# Reading an Antibody Interface on a CopG Family Regulator

The target is a CopG family transcriptional regulator from Chloroflexota, and the sequence shown may be only one of its domains. Proteins of this family are typically small DNA-binding regulators. The binder is an antibody Fv, a heavy-chain and a light-chain variable domain. Residues are numbered sequentially along each chain as shown, not by an antibody numbering scheme.

Target sequence: MAHETLDLSSLTEQDRFLTEEEDRAIMENIAQTNFGMSLAEFTKAWMAGEFDDDHERHGDVISLAMMLPEYWTK

Starting binder, heavy-chain then light-chain: VH: EVQLVESGGGLVQPGRSLKLSCLASGSISLIRWMKWIRQAPGKGLEWVASINVITGDIYYADTVKGRFTISRDNARNTLYLQMTSLRSEDTALYYCAALLYDLGGDLSEFWGPGTVVTVSS VL: EIVLTQSPTTMAASPGEKVTLNCLASSSVQFMTWYQQKSGASPKLWIYGTSVLASGVPNRFSGSGSGTSYSLAISSMEAEDVATYYCLHGFGSEPSTFGAGTKLELK

Backbone model:
Amino acid sequence: MAHETLDLSSLTEQDRFLTEEEDRAIMENIAQTNFGMSLAEFTKAWMAGEFDDDHERHGDVISLAMMLPEYWTK
Amino acid sequence: EVQLVESGGGLVQPGRSLKLSCLASGSISLIRWMKWIRQAPGKGLEWVASINVITGDIYYADTVKGRFTISRDNARNTLYLQMTSLRSEDTALYYCAALLYDLGGDLSEFWGPGTVVTVSS
Amino acid sequence: EIVLTQSPTTMAASPGEKVTLNCLASSSVQFMTWYQQKSGASPKLWIYGTSVLASGVPNRFSGSGSGTSYSLAISSMEAEDVATYYCLHGFGSEPSTFGAGTKLELK
């Protein structure tokens, strides 16, 4: 779960690139919203292959996983 | 919406240098990756380089390693491709592309119209 | 280094026909990406993660495959589908490789 109480909707309006901290907050929100997990829990599940048979959520899984450095080591 | 505009292409002799620019505008905060892709006249697509604009991680195609340098200027929302030791094989239309994620995690990718680089004696 | 071989090089289809475009990887890859490029235009992301349609892509398109063998299919050809289609291995932070493309024409 993100430590900061950022207004994530306001981040989408910025005419600048986000910081690593802001980007992580977005990824944490996606993990929670789409999977009910922290980003760390999602990453662990991804690396363990727990989504390999999840055809219903395949798009959501791939979209989040591709943001992770761990994507390339699986 | 994001708009990308490349510039800096031109006609140069082999062994010379060029610096390409890609200006990003609009709602660019959701861009995570920017890329350079090239297409020689009448040929297919060739990936050149990528940068994670959040972390600064950079990757190059083997054909350009040691000659091309990708960089960015976040204050100007601009991506660069510094090209040195240019060869006739580098002749192509050079595209800039940006990969974005919205708050729901949905992916999209935007491309510029490209800038032409011609390397000829 | 992964080489992607697309076949056929050129294909012609009549409106309503099923189209299948193939992409063969030189070694096993986890996922495949597809781009559509119309004559005179910049490419568009079409399919990612092997089977996920990009925004705005008609549902007549589908992607499938695993290991070394991947395909893009059109269930019913339309005139607007005339384009060159490229497969791509790598996306984001890994080195990327494009196939040479398949040119899809209207018969």

Every structure and every outcome below is computed by a prediction model; no experiment has checked any of them.

The site is mostly helical, with one loop running from target Gln14 to Thr19. The heavy-chain first loop lies along this loop, around target Phe17, and heavy-chain Arg32 forms a salt bridge with target Asp23. The heavy-chain third loop reaches target Ser63 and Met67. The light-chain covers target Trp46, Ile62, Tyr71 and Trp72. In what follows, each mutant is compared with the parent sequence, meaning the best design so far.

## The third loops, around target Met66 and Trp72

The first mutant combines three replacements: heavy-chain aspartate 106 to glutamate, heavy-chain leucine 107 to tryptophan, and light-chain phenylalanine 91 to alanine. In the parent sequence, Asp106 sits near target Asp60, a like charge; Leu107 packs against target Ser63; and Phe91 packs against target Met66. Carrying all three, the binder forms a predicted interaction with the target that is stronger than that of the parent sequence. Trp107 now covers target Ser63, Met66 and Met67 and hydrogen-bonds to the backbone of Ser63, while Glu106 makes no steady contact and Ala91 only grazes target Trp72. A large aromatic side chain plausibly suits the methionines, but the three effects cannot be separated. All three replacements stay in the parent sequence.

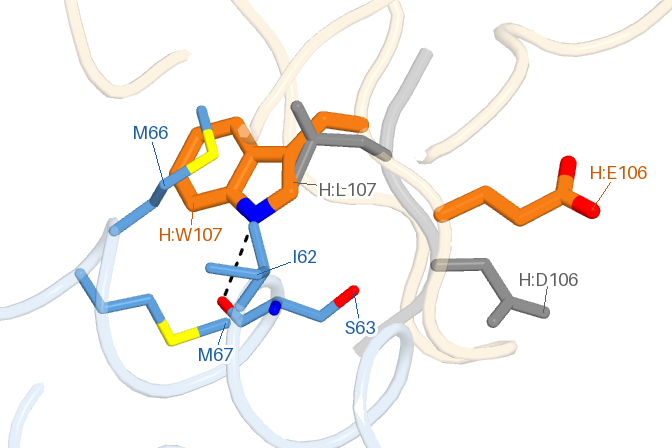
Heavy-chain leucine 107 to tryptophan and aspartate 106 to glutamate, with the old side chains in gray, the new ones in orange, and target Ile62, Ser63, Met66 and Met67 in blue. Dashes in these pictures mark polar contacts in a single prediction; the text follows the consensus of the predictions, so the two can differ.

Next comes light-chain glycine 92 to leucine, in the third loop. The glycine has little more than a glancing contact with target Trp72. After this replacement, the predicted affinity for the target is about the same, and the parent sequence stands. Leu92 does pack against Trp72, but neighboring light-chain Ser93 loses its own contacts there, so the gain and the loss may offset each other.

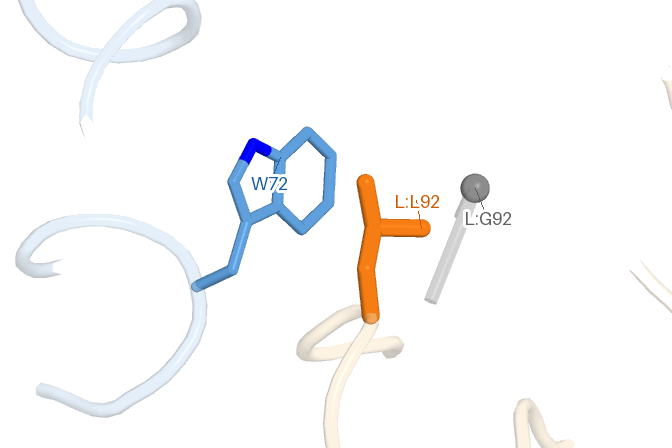
Light-chain glycine 92 to leucine beside target Trp72, with the old binder laid onto the new pose.

## The heavy-chain first loop and light-chain Tyr48

Three heavy-chain replacements now go in together: serine 29 to glycine, arginine 32 to glutamine, and leucine 103 to valine. Ser29 hydrogen-bonds to the backbone of target Leu11 and Gln14, Arg32 holds its salt bridge with target Asp23, and Leu103 packs against target Thr12 and Ile26. Mutant: serine 29 to glycine, arginine 32 to glutamine, leucine 103 to valine; predicted classification: roughly affinity-neutral. The parent sequence is unchanged. Gly29 keeps only a backbone-to-backbone hydrogen bond with Gln14, Gln32 hydrogen-bonds to Asp23, and Val103 still reaches Thr12. The polar link to Asp23 survives without the charge, which may soften the loss.

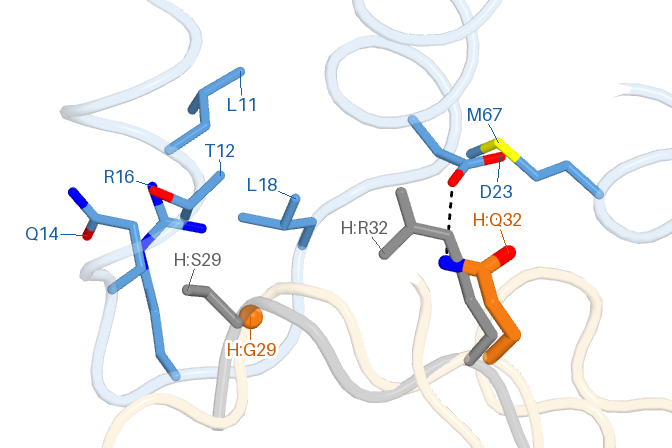
Heavy-chain serine 29 to glycine and arginine 32 to glutamine, with target Leu11, Thr12, Gln14, Arg16, Leu18, Asp23 and Met67.

Light-chain tyrosine 48 to phenylalanine tests a framework residue that packs against target Ile62 and Met66. Grafting it onto the parent sequence loosens the predicted grip on the target, so tyrosine remains. Phe48 packs against the same two residues. The replacement removes only a hydroxyl group, and the listed contacts do not show why that matters.

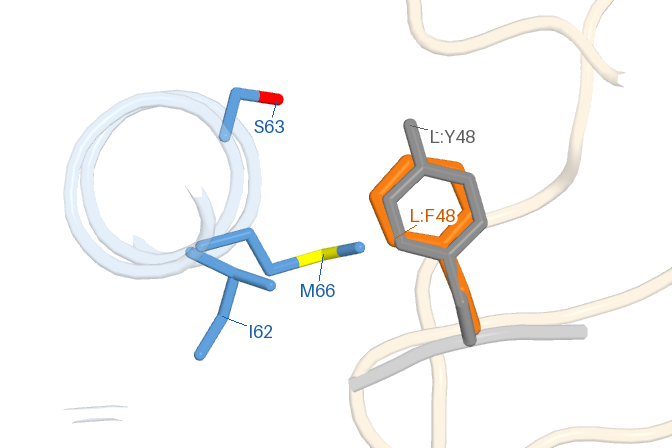
Light-chain tyrosine 48 to phenylalanine, with target Ile62, Ser63 and Met66.

## Heavy-chain Tyr101 and light-chain position 31

This mutant joins heavy-chain leucine 99 to tyrosine, heavy-chain tyrosine 101 to glutamine, and light-chain glycine 49 to tyrosine. Leu99 packs against target Trp72; Tyr101 against target Ile30, Ser63 and Met67; and the backbone of Gly49 hydrogen-bonds to target His58. Flagging these three together — probably looser than the parent sequence, by prediction, and none is kept. Tyr99 loses Trp72, and Gln101 gains a hydrogen bond to the backbone of Ser63 but gives up Ile30. Tyr49 packs against target Ile62 and Ser63 without the His58 bond. Less nonpolar packing may contribute, though no single replacement can be blamed.

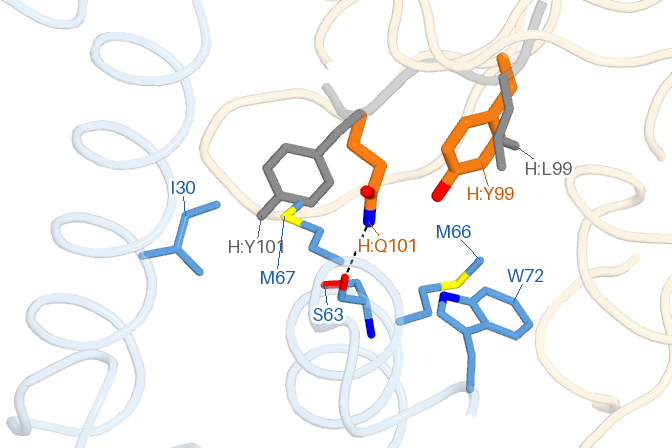
Heavy-chain tyrosine 101 to glutamine and leucine 99 to tyrosine, with target Ile30, Ser63, Met66, Met67 and Trp72.

Light-chain phenylalanine 31 to tyrosine changes a first-loop residue that packs against target Trp46, Ile62 and Tyr71. Carrying it, the binder forms a predicted interaction with the target that is stronger than that of the parent sequence. Tyr31 keeps all three packing contacts and adds a hydrogen bond to Trp46. An aromatic ring with a polar group probably suits this mixed pocket. Tyrosine 31 joins the parent sequence.

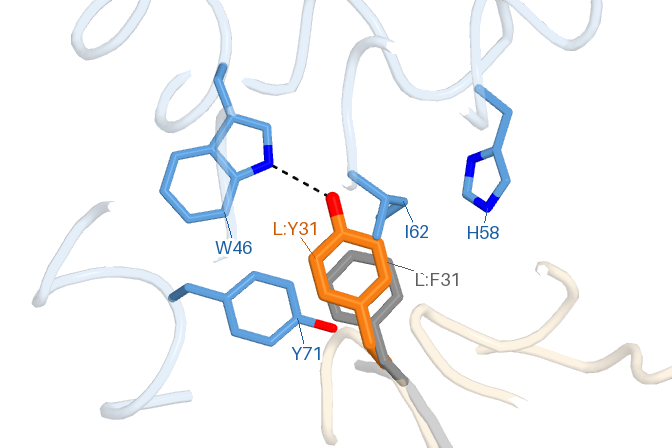
Light-chain phenylalanine 31 to tyrosine, with target Trp46, His58, Ile62 and Tyr71.

## From heavy-chain Ser29 to the second loop

Heavy-chain serine 29 to leucine swaps a small polar side chain for a larger nonpolar one. Ser29 hydrogen-bonds to the backbone of target Leu11, Thr12 and Gln14 and packs against Gln14 and Leu18. After the replacement, the predicted affinity for the target is about the same, and serine stays. Leu29 loses those hydrogen bonds but packs against target Leu11, Arg16, Phe17 and Leu18, so nonpolar contact may compensate for lost polar contact.

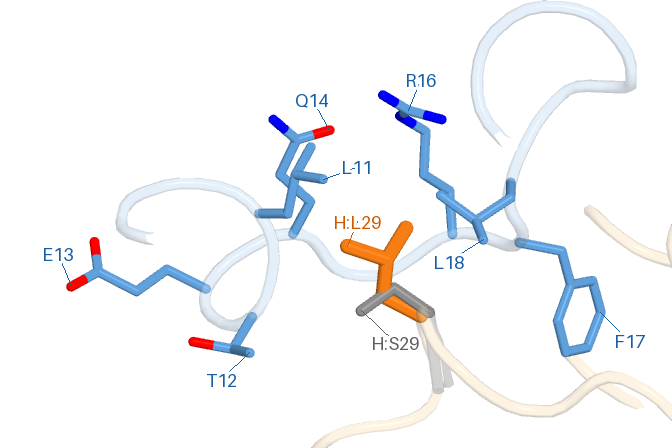
Heavy-chain serine 29 to leucine, with target Leu11, Thr12, Glu13, Gln14, Arg16, Phe17 and Leu18.

The next mutant has heavy-chain isoleucine 54 to alanine, heavy-chain leucine 103 to phenylalanine, and light-chain glycine 92 to arginine. Ile54 packs against target Leu18, Glu20 and Asp23; Leu103 against target Leu8, Thr12 and Ile26; Gly92 barely meets target Trp72. Mutant: isoleucine 54 to alanine, leucine 103 to phenylalanine, glycine 92 to arginine; predicted classification: strongly affinity-reducing. The parent sequence is kept. Ala54 reaches only Asp23, and Phe103 loses Leu8. Arg92 forms a salt bridge with target Asp52 and packs against Trp46 and Met47, yet these gains do not rescue the combination. Lost nonpolar contact is a possible cause, but the replacements are not isolated.

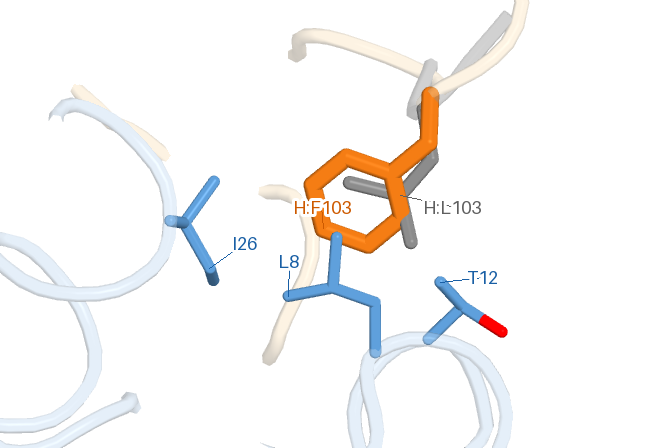
Heavy-chain leucine 103 to phenylalanine, with target Leu8, Thr12 and Ile26.

## Light-chain Tyr48 again, and the second loops

Light-chain tyrosine 48 to lysine puts a flexible positive charge where the aromatic ring packs against target Ile62 and Met66. Grafting it onto the parent sequence greatly loosens the predicted grip on the target, and tyrosine stays. Lys48 still packs against Met66 but no longer against Ile62. A charged side chain is probably a poor match for these nonpolar neighbors.

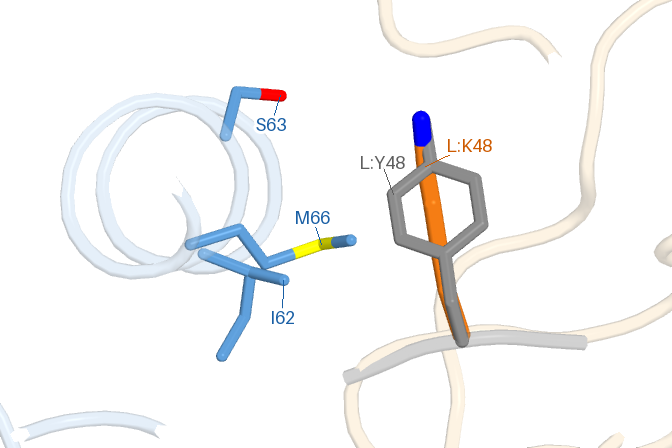
Light-chain tyrosine 48 to lysine, with target Ile62, Ser63 and Met66.

Heavy-chain threonine 55 to glutamate alters a second-loop residue that packs against target Glu20. Flagging this replacement — probably looser than the parent sequence, according to the model, so threonine is retained. Glu55 only skims target Glu20 and Pro69. Two negative charges brought near each other likely repel.

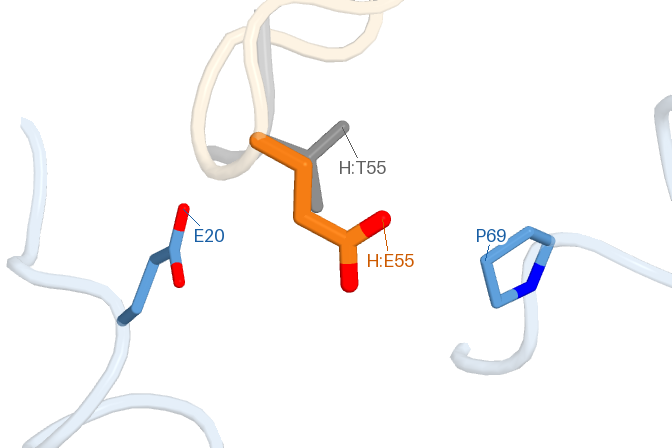
Heavy-chain threonine 55 to glutamate, with target Glu20 and Pro69.

Light-chain valine 52 to tyrosine enlarges a second-loop side chain that packs against target Ile62. Carrying it, the binder forms a predicted interaction with the target that is much weaker than that of the parent sequence, which keeps valine. Tyr52 packs against target Gly59 instead of Ile62. The larger side chain may simply not fit where valine does.

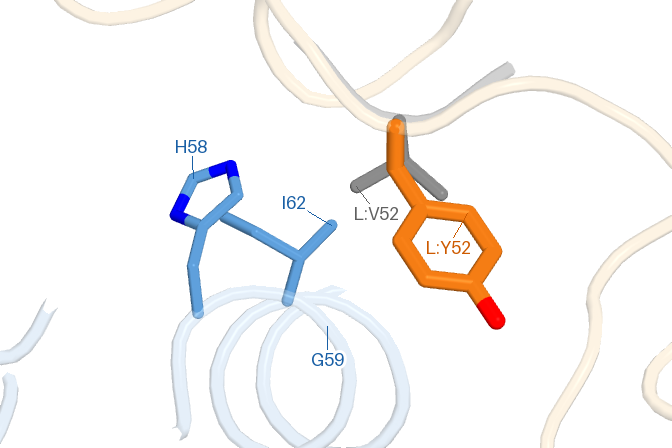
Light-chain valine 52 to tyrosine, with target His58, Gly59 and Ile62.

## First-loop edge and light-chain Pro95

Heavy-chain isoleucine 28 to valine trims a nonpolar side chain that packs against target Arg16 and Phe17. After the replacement, the predicted affinity for the target is about the same, and isoleucine remains. Val28 packs against the same two residues, as might be expected from two side chains so alike.

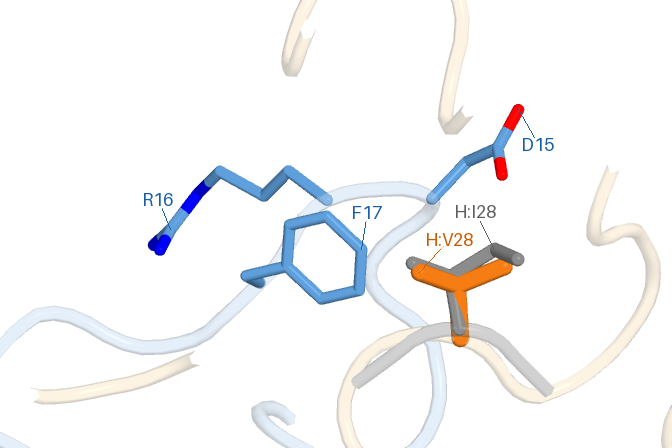
Heavy-chain isoleucine 28 to valine, with target Asp15, Arg16 and Phe17.

Light-chain proline 95 to threonine lies in the third loop, but the proline has no steady contact with the target. Mutant: proline 95 to threonine; predicted classification: affinity-enhancing. Thr95 makes no steady contact either, so the contacts do not explain the gain. An indirect effect on the loop is possible but not shown. Threonine 95 enters the parent sequence.

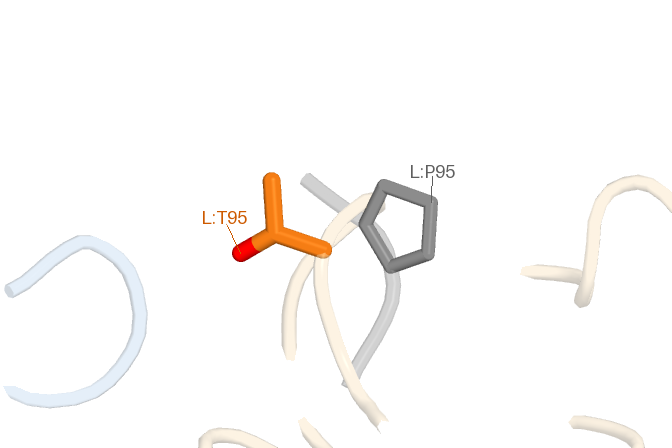
Light-chain proline 95 to threonine, where no target residue is close enough to be drawn.

## Heavy-chain Ser29 and its neighbors

Heavy-chain serine 29 to asparagine replaces one polar side chain with a larger one. Ser29 hydrogen-bonds to the backbone of target Leu11, Thr12 and Gln14 and packs against Thr12, Gln14 and Leu18. Grafting the replacement onto the parent sequence leaves its predicted grip on the target about unchanged, and serine is kept. Asn29 retains the bonds to Leu11 and Thr12 but loses the one to Gln14 and the packing on Leu18. Its preserved polarity may be enough to hold the balance.

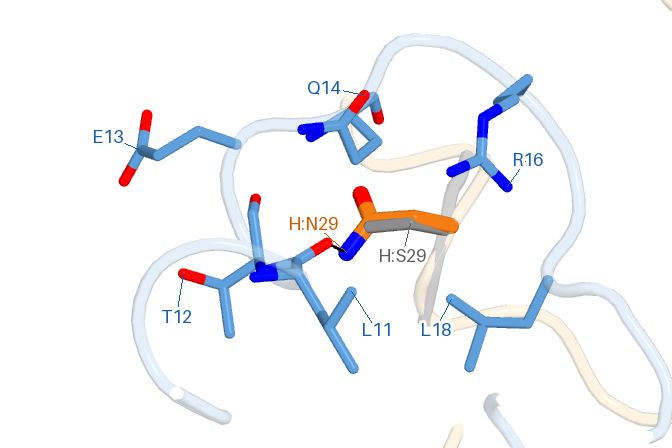
Heavy-chain serine 29 to asparagine, with target Leu11, Thr12, Glu13, Gln14, Arg16 and Leu18.

Heavy-chain serine 29 to alanine removes the hydroxyl group from the same residue, with the same starting contacts. Flagging this replacement — probably indistinguishable from the parent sequence, as modelled, and serine stays again. Ala29 still packs against target Thr12, Gln14 and Leu18 but makes none of the hydrogen bonds. Those bonds therefore seem to add little to the predicted affinity.

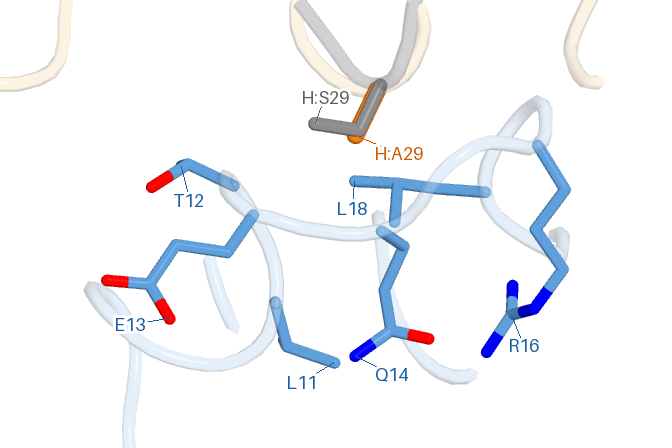
Heavy-chain serine 29 to alanine, with target Leu11, Thr12, Glu13, Gln14, Arg16 and Leu18.

A further mutant carries heavy-chain methionine 34 to isoleucine, heavy-chain isoleucine 54 to serine, and light-chain tyrosine 31 to glutamine. Met34 packs against target Phe17, Ile54 against target Leu18, Glu20 and Asp23, and Tyr31 against target Trp46, Ile62, Tyr71 and Lys74, with a hydrogen bond to Trp46. Carrying the three, the binder forms a predicted interaction with the target that is much weaker than that of the parent sequence, which stays as it is. Ile34 still meets Phe17, Ser54 reaches only Asp23, through packing and a hydrogen bond, and Gln31 keeps only Tyr71. Lost nonpolar and aromatic packing is a likely contributor, though the shares are unknown.

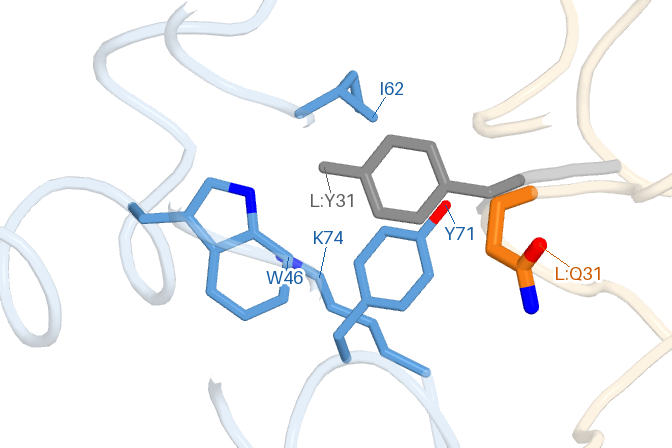
Light-chain tyrosine 31 to glutamine, with target Trp46, Ile62, Tyr71 and Lys74.

## Light-chain Tyr48 and heavy-chain Arg32

Light-chain tyrosine 48 to serine keeps a hydroxyl group but removes the ring that packs against target Ile62 and Met66. After the replacement, the predicted affinity for the target is lower, and tyrosine is retained. Ser48 touches Met66 but not Ile62, probably because it is too small to cover both.

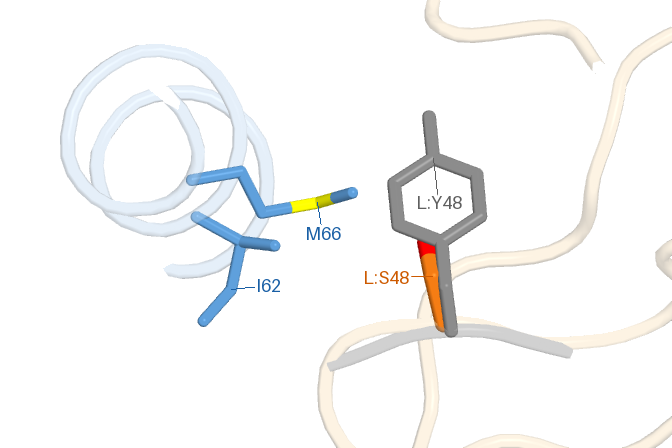
Light-chain tyrosine 48 to serine, with target Ile62 and Met66.

Another triple mutant has heavy-chain arginine 32 to leucine, heavy-chain tyrosine 101 to glycine, and light-chain valine 29 to isoleucine. Arg32 forms the salt bridge with target Asp23, Tyr101 packs against target Ile30, Ser63 and Met67, and Val29 lies at the edge of contact with target Lys74. Mutant: arginine 32 to leucine, tyrosine 101 to glycine, valine 29 to isoleucine; predicted classification: strongly affinity-reducing. None is carried forward. Leu32 packs against target Met66, Met67 and Trp72 but leaves Asp23 unpaired, Gly101 has no steady contact, and Ile29 is as marginal as the valine. Losing both the charge pair and the aromatic side chain may explain the drop, without showing which matters more.

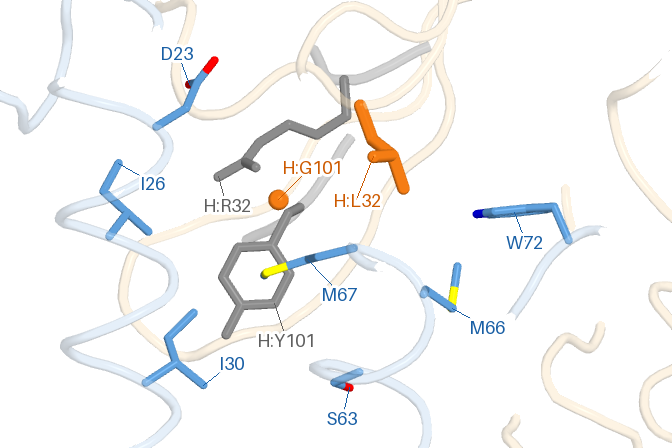
Heavy-chain arginine 32 to leucine and tyrosine 101 to glycine, with target Asp23, Ile26, Ile30, Ser63, Met66, Met67 and Trp72.

## The overall best and what this target wants

The overall best is the parent sequence as it now stands: the starting binder with heavy-chain Glu106 and Trp107 and light-chain Tyr31, Ala91 and Thr95. Its predicted affinity is far higher than the starting design's.

Final binder, heavy-chain then light-chain: VH: EVQLVESGGGLVQPGRSLKLSCLASGSISLIRWMKWIRQAPGKGLEWVASINVITGDIYYADTVKGRFTISRDNARNTLYLQMTSLRSEDTALYYCAALLYDLGGEWSEFWGPGTVVTVSS VL: EIVLTQSPTTMAASPGEKVTLNCLASSSVQYMTWYQQKSGASPKLWIYGTSVLASGVPNRFSGSGSGTSYSLAISSMEAEDVATYYCLHGAGSETSTFGAGTKLELK

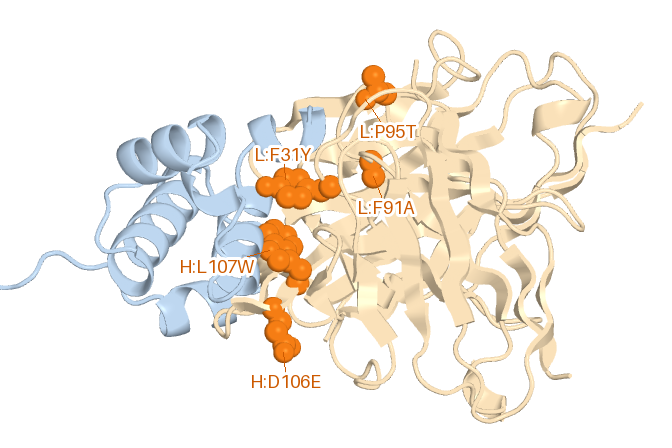
The whole final complex, with the target in pale blue, the binder in pale orange, and side chains that differ from the start as orange spheres.

The predictions favor an aromatic light-chain surface against target Trp46, Ile62, Met66 and Tyr71. Position 48 gives the clearest lesson: tyrosine outranks phenylalanine, serine and lysine, each tried alone, so keep both ring and hydroxyl and avoid a positive charge. At position 31, tyrosine is favored over phenylalanine; glutamine appears only in a poor combination. At position 52, keep the compact valine rather than tyrosine.

On the heavy-chain, tryptophan 107 is a promising partner for target Met66 and Met67, though it was only tried alongside two other replacements. Nonpolar side chains at positions 54 and 103, tyrosine at 101 and a polar partner for target Asp23 at position 32 also look sensible, but the evidence comes from combinations. Avoid a negative charge at position 55, close to target Glu20.

Some positions are forgiving. Heavy-chain position 29 accepts leucine, asparagine or alanine with little predicted change, and position 28 accepts isoleucine or valine. Light-chain threonine 95 is a reminder that a favorable replacement need not touch the target, and that its reason may remain unknown.